# Mutational analysis of a minibinder against a clostridial HI0074 protein

The target was an HI0074-family nucleotidyltransferase substrate binding protein from Clostridia, or possibly one domain of it.

Target sequence: MRERIVEKFEDFKSALKRLEEGISIEPDKDIIMDGAIQRFEFVFELSWKLMREYLKYTGLEINNPRGVIKYAYQNGVIEDGDKWLKMLSDRNMTSHLYNQKMAWEIYQNIKFEYVELFKKLLLKFEEIISFEL

Starting binder: MRTFSEVALEALEKIEEMGDDPELLEDVKELIEEIKENKENIDKQEILNVVSEGVYIYKDEKLVKLFLELAELAQ

Modelled complex:
């Protein structure tokens, strides 16, 4: 239903704004970097579940992030399927960052690559909500 | 020295032993079969994703180390 997609979109949009605020702060302490990673985890969760609701609206039932990403790519919802799959593996590893090099590498991917993927998804769903639903 | 395929097989077989997520287990078994058949052009990103899913589900420290080794070998 349109209402469920709009609700998840607004949650995703709000979470993305908070992530963007978090990465605008220079990470001079580990807690700043850890906070941005935690916000990323939440945005990622909302992003694939938003895509899942849209795919369900189109008649596709996929209940895992890897499948949702693959079908979202096949249906033109996202263009960067390989980057989304790379992001998924980083998301799966965020609970096991027990050295600063790992955390720093994921933080840099979030700041310089993954936020752009989320921004593209935001624009795509603005179109979907305006013109397809 | 260990190859990507050797480490991948170890990681995937460890996930197979844990064996309580039927969708992940199906993917794991297919990838194990592809590696053992010495299939060319194995999809390294697919293996990384499947192993990372095992890390996420089972939170096993050995799987984490295997994933990190795989990520380095995939470069």
């Amino acid at each position: 239903m349109r209402e469920r997609i709009v609700e998840k979109f607004e949650d995703f949009k709000s979470a993305l704004k908070r992530l963007e605020e978090g990465i605008s702060i220079e990470p001079d302490k580990d807690i700043i970097m850890d906070g941005a990673i935690q916000r990323f985890e939440f945005v990622f969760e909302l992003s694939w579940k938003l895509m899942r609701e849209y795919l369900k609206y189109t008649g596709l039932e996929i209940n895992n992030p890897r499948g949702v990403i693959k079908y979202a790519y096949q249906n033109g919802v996202i263009e960067d399927g390989d980057k989304w799959l790379k992001m998924l593996s980083d998301r799966n590893m965020t609970s096991h960052l027990y050295n600063q090099k790992m955390a720093w590498e994921i933080y840099q991917n979030i700041k310089f690559e993954y936020v752009e993927l989320f921004k593209k998804l935001l624009l795509k769903f603005e179109e979907i909500i305006s013109f397809e639903l | 020295m260990r190859t990507f395929s050797e480490v991948a097989l170890e990681a995937l077989e460890k996930i197979e032993e844990m064996g309580d997520d039927p969708e992940l287990l199906e993917d794991v078994k297919e990838l194990i079969e592809e590696i053992k058949e010495n299939k060319e052009n194995i999809d390294k990103q697919e293996i990384l994703n499947v192993v990372s899913e095992g890390v996420y589900i089972y939170k096993d420290e050995k799987l984490v180390k295997l994933f990190l080794e795989l990520a380095e070998l995939a470069q």

All structures and binding effects described here came from computation rather than experiment.

## Round 1

The binder received Glu13→Lys/Gln45→Ile/Leu68→Met. Glu13 had no stable contact, while Gln45 and Leu68 rested against target Leu85 and Met102, respectively. Computed binding went down sharply, and the starting design remained the incumbent. The variant could not be placed reliably, leaving the cause unresolved.

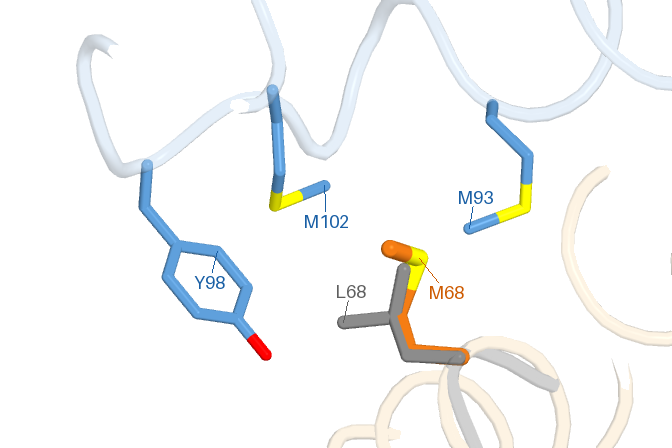
Leu68→Met, overlaid on the earlier pose, near Met93, Tyr98 and Met102 (old side chain gray, new orange, target residues blue). Here and below, any dashes link polar atoms that lie close in one sampled model; the description keeps to bonds found in a majority of the models.

## Round 2

In Glu37→Ala/Glu40→Asp/Val55→Ala, only Val55 had engaged the target, at Met93 and His96. The set was expected to reduce affinity greatly. Ala55 merely grazed Met93, and binder Lys59 lost His96, although binder Asn49 gained a hydrogen bond to target Ser89. Alanine was probably too small to fill the space valine had occupied.

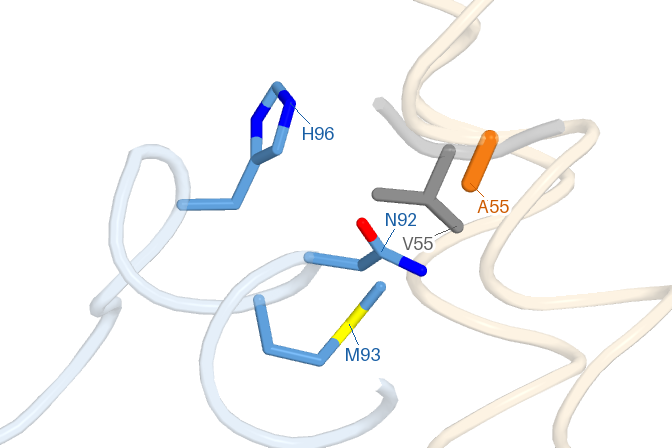
Val55→Ala beside target Asn92, Met93 and His96.

## Round 3

Glu46→Asn/Tyr56→Arg/Leu68→Gln replaced a salt-bridge partner of target Arg66 and Lys70, a tyrosine that lay along target Arg91 and Asn92 and hydrogen-bonded to the former, and the leucine against target Met102. The trio was expected to hurt badly. No dependable binding mode emerged; a new positive charge beside Arg91 was one plausible liability.

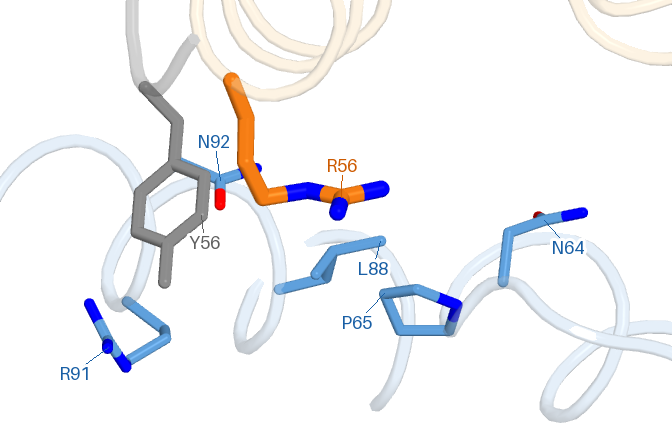
Tyr56→Arg among target Leu88, Arg91 and Asn92.

## Round 4

Leu24→Glu/Gln45→Glu/Val64→Phe came next. Leu24 had no persistent partner, Gln45 touched target Leu85, and Val64 sat against target His96 and Tyr98. Computed binding went down steeply. The complex was too uncertain to interpret, though phenylalanine may have crowded a site suited to valine.

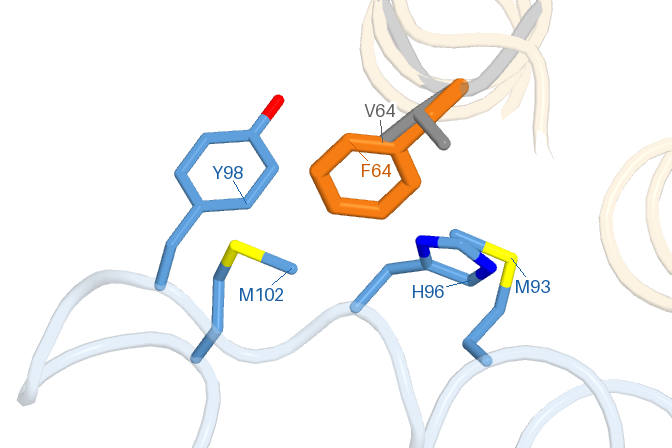
Val64→Phe, overlaid on the earlier pose, near target His96 and Tyr98.

## Round 5

Before Ser52→Met/Lys65→Ile/Phe67→Met, Ser52 nestled against target Ser89 and Asn92, hydrogen-bonding to the latter. Phe67 touched target Ser89 and Met93, and Lys65 had no steady contact. A large reduction in affinity was expected, and no trustworthy pose was found. Methionine at 52 would have added bulk while removing the bonding hydroxyl.

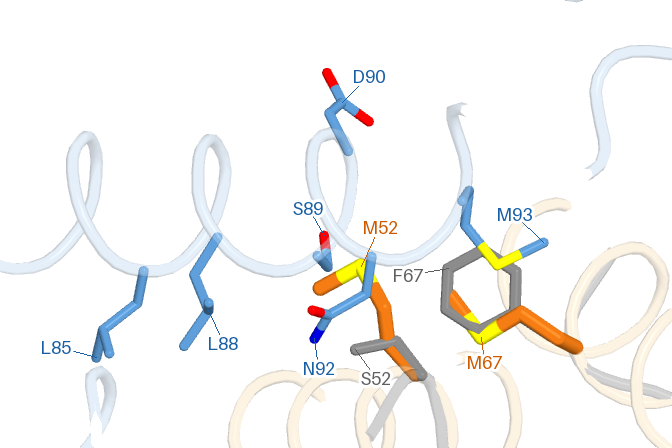
Ser52→Met/Phe67→Met, overlaid on the earlier pose, near target Ser89, Asn92 and Met93.

## Round 6

Asn49→Val/Phe67→Tyr altered an asparagine that touched target Leu85 and hydrogen-bonded to its backbone, along with the ring against target Ser89 and Met93. The pair was expected to enhance affinity and became the incumbent. Val49 contacted target Arg66, Leu85 and Leu88, while Tyr67 kept Met93. Nonpolar packing among the leucines plausibly outweighed the lost hydrogen bond, although neither mutation was tested alone.

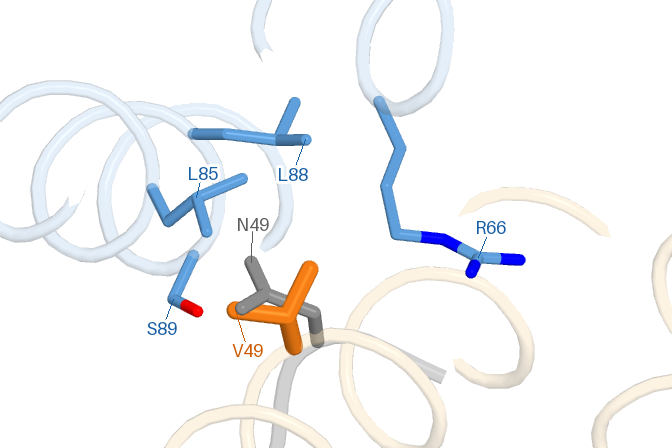
Asn49→Val amid target Arg66, Leu85, Leu88 and Ser89.

## Round 7

Glu46→Gln/Leu48→Tyr/Val49→Ile changed the salt bridge to target Lys70, a glancing contact with target Ser89, and the newly installed valine. Computed binding went down markedly. Gln46 only brushed Lys70, Tyr48 stayed peripheral, and binder Val64 lost target Tyr98. Ile49 retained Leu85 alone, suggesting that its extra carbon fitted poorly.

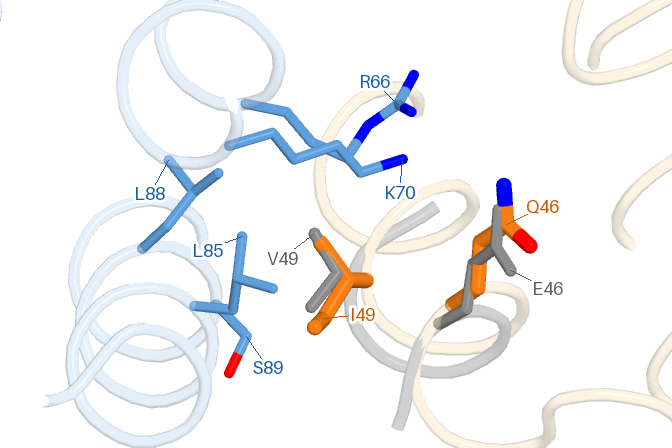
Val49→Ile/Glu46→Gln near target Arg66, Lys70, Leu85 and Leu88.

## Round 8

Glu46→Leu/Leu48→Gln/Glu61→Gln also removed the bridge to target Lys70; Leu48 and Glu61 had only skimmed target Ser89 and Tyr98, respectively. This combination was expected to help and was carried forward. Leu46 lightly touched target Arg66, Gln48 remained marginal, and Gln61 hydrogen-bonded to Tyr98. That bond may have contributed, and the salt bridge appeared dispensable.

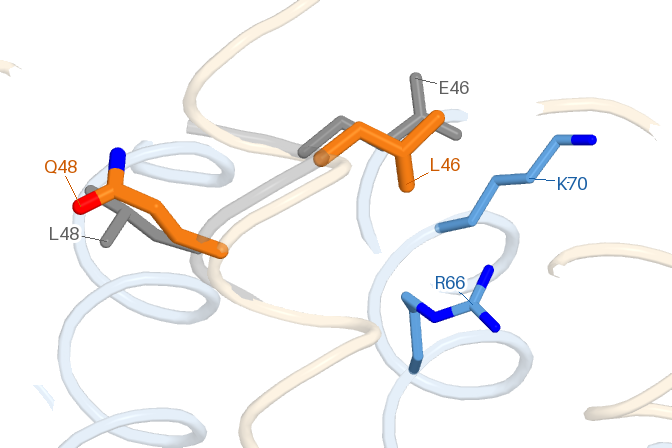
Glu46→Leu/Leu48→Gln with target Arg66 and Lys70.

## Round 9

In the incumbent, binder Glu23 hydrogen-bonded to target Asn64, Leu24 grazed target Arg66, and Tyr67 lay against target Met93. Glu23→Ser/Leu24→Gly/Tyr67→Leu was expected to reduce affinity severely. The binder's position became uncertain. Glycine could have destabilized its second helix, or leucine could have covered Met93 less well than a ring.

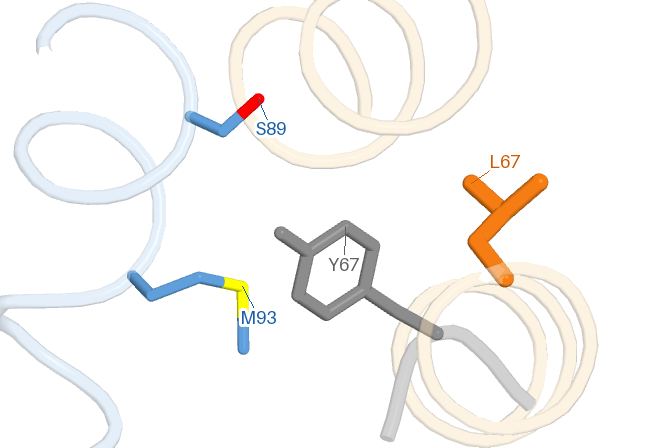
Tyr67→Leu, overlaid on the earlier pose, near target Ser89 and Met93.

## Round 10

Gln45→Met/Tyr56→Gln/Lys59→Ser affected a hydrogen bond to the backbone of target Asp82, packing against target Arg91 and Asn92, and a faint contact with target His96. Computed binding went down. Met45 reached target Leu85 and Lys86, Ser59 hydrogen-bonded to His96, and binder Tyr67 gained target Ser89. However, Gln56 kept only Asn92, and the hydrogen bonds from binder Glu23 and Gln61 disappeared. The losses apparently outweighed the gains.

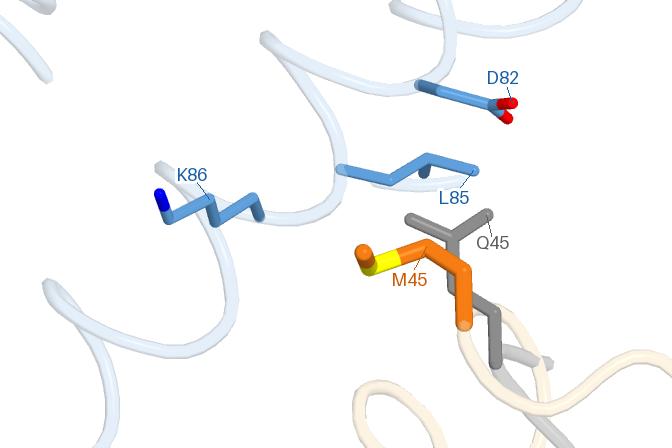
Gln45→Met beside target Asp82, Leu85 and Lys86.

## Round 11

Glu53→Tyr/Val64→Trp/Tyr67→Met replaced a glutamate that lay against and salt-bridged target Arg66, the valine at target His96 and Tyr98, and the ring at target Met93. The mutations were expected to hurt substantially. No credible complex was obtained, so lost charge pairing, crowding by tryptophan and ring removal all remained possible causes.

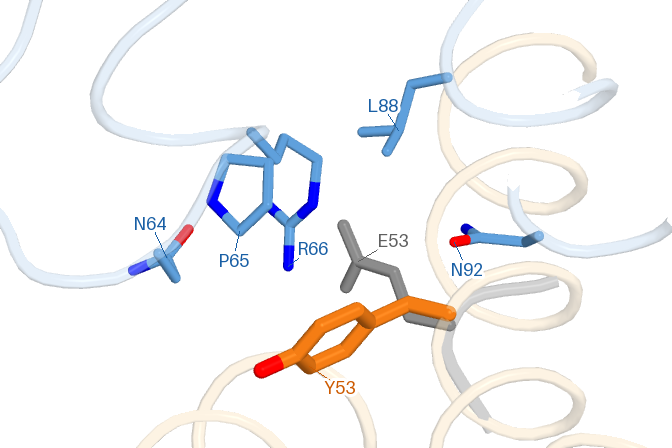
Glu53→Tyr, overlaid on the earlier pose, near target Asn64, Arg66 and Asn92.

## Round 12

Glu23→Gln/Glu53→Gln neutralized the partners of target Asn64 and Arg66 while preserving their size. Computed binding went down by a wide margin. Gln23 scarcely reached Asn64, and Gln53 still lay against Arg66 but offered a hydrogen bond in place of the salt bridge. Negative charge therefore seemed important at one or both positions.

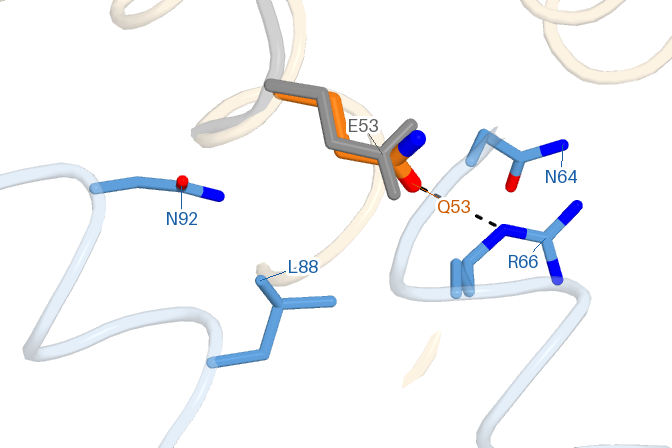
Glu53→Gln with target Asn64, Arg66, Leu88 and Asn92.

## Round 13

Glu23→Asp/Asp27→Ala/Leu46→Met involved the hydrogen bond to target Asn64, another salt bridge to target Arg66, and a light touch on that arginine. The variant was expected to enhance affinity and became the incumbent. Asp23 preserved the hydrogen bond, Ala27 hardly met Arg66, and both Met46 and binder Val50 settled against it. Nonpolar cover along the arginine may have compensated for the lost bridge.

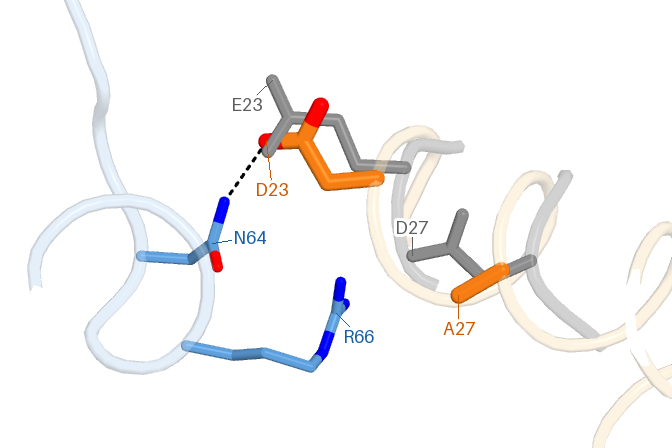
Glu23→Asp/Asp27→Ala near target Asn64 and Arg66.

## Round 14

Leu24→Asp/Val49→Ile changed a leucine that skimmed target Arg66 and the valine contacting target Arg66, Leu85 and Leu88. Computed binding went down heavily. Asp24 found no stable partner, and Ile49 again held only Leu85. Binder Asp23 and Tyr56 lost their hydrogen bonds, and Val50 left Arg66. As in round 7, isoleucine may have disturbed the fit.

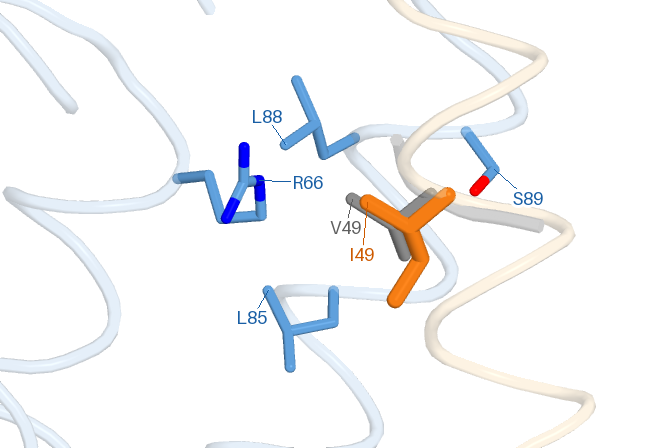
Val49→Ile amid target Arg66, Leu85, Leu88 and Ser89.

## Round 15

Met46→Glu/Val49→Asn/Gln61→Glu restored three starting residues. Met46 had covered target Arg66, Val49 had met that arginine and the two leucines, and Gln61 had hydrogen-bonded to target Tyr98. The reversion was expected to hurt considerably. Both glutamates made only faint contacts, and binder Gln45 lost its bond to target Asp82. Asn49 touched Leu85 and hydrogen-bonded to its backbone and to target Ser89, which apparently could not offset the losses.

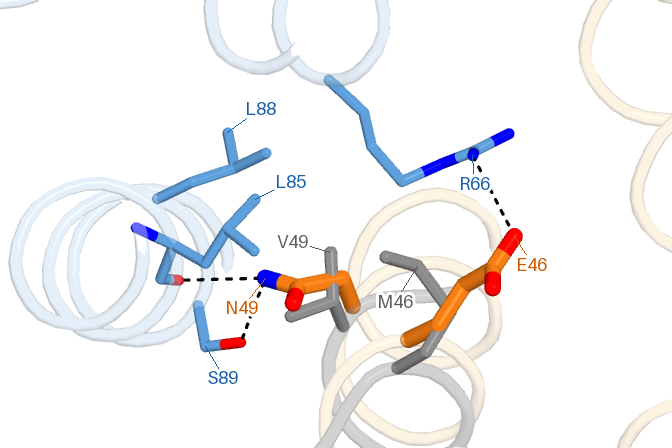
Val49→Asn/Met46→Glu near target Arg66, Leu85, Leu88 and Ser89.

## Round 16

Tyr56→Lys/Val64→Ile exchanged the ring at target Arg91 and Asn92, with its hydrogen bond to Arg91, and enlarged the valine at target His96 and Tyr98. Affinity was expected to be much reduced. The pose was unreliable, but repulsion from Arg91 or crowding at binder position 64 could have been responsible.

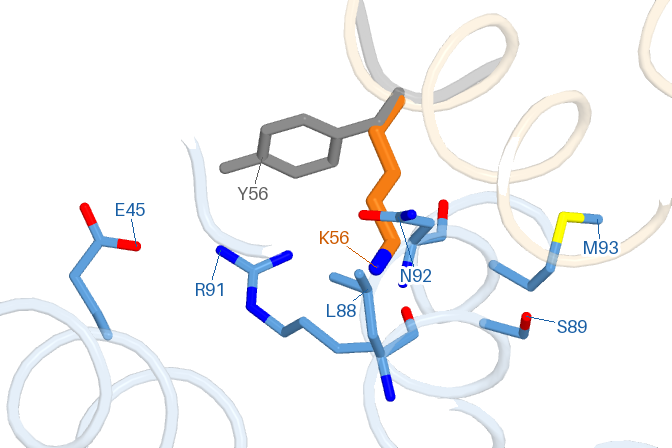
Tyr56→Lys, overlaid on the earlier pose, near target Arg91 and Asn92.

## Final design and target preferences

The round 13 variant was the best overall, with a confidently modelled interface and computed binding far above that of the starting design. It carried Glu23→Asp/Asp27→Ala/Glu46→Met/Leu48→Gln/Asn49→Val/Glu61→Gln/Phe67→Tyr.

Final binder: MRTFSEVALEALEKIEEMGDDPDLLEAVKELIEEIKENKENIDKQMIQVVVSEGVYIYKDQKLVKLYLELAELAQ

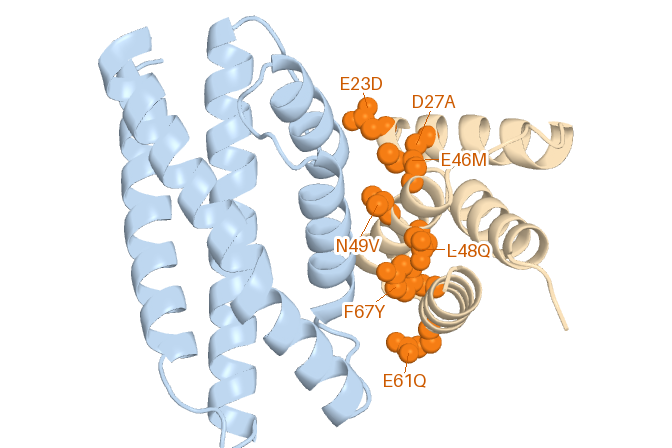
The final complex, with the target pale blue, the binder pale orange and side chains differing from the start as orange spheres.

Because mutations were always combined, individual preferences remained inferences. Around target Arg66, the predictions favored an acidic binder Glu53 together with nonpolar Met46, Val49 and Val50, while the salt bridges from positions 27 and 46 were expendable. Valine at 49 also suited target Leu85 and Leu88. Along the same helix, they favored a small hydrogen-bonding Ser52 at target Asn92, Val55 against target Met93 and His96, and aromatic Tyr56 at target Arg91.

On the binder's fourth helix, the favored residues were compact Val64 at target His96 and Tyr98, an aromatic ring at 67 against target Met93, and Leu68 at target Met102. Hydrogen bonds from an acid at 23 to target Asn64, Gln45 to the target Asp82 backbone, and Gln61 to target Tyr98 completed the interface.

The predictions disfavored designs with isoleucine or asparagine at 49, added bulk at 52 or 64, alanine at 55, positive charge at 56, no ring at 56 or 67, or neutral residues at 23 and 53.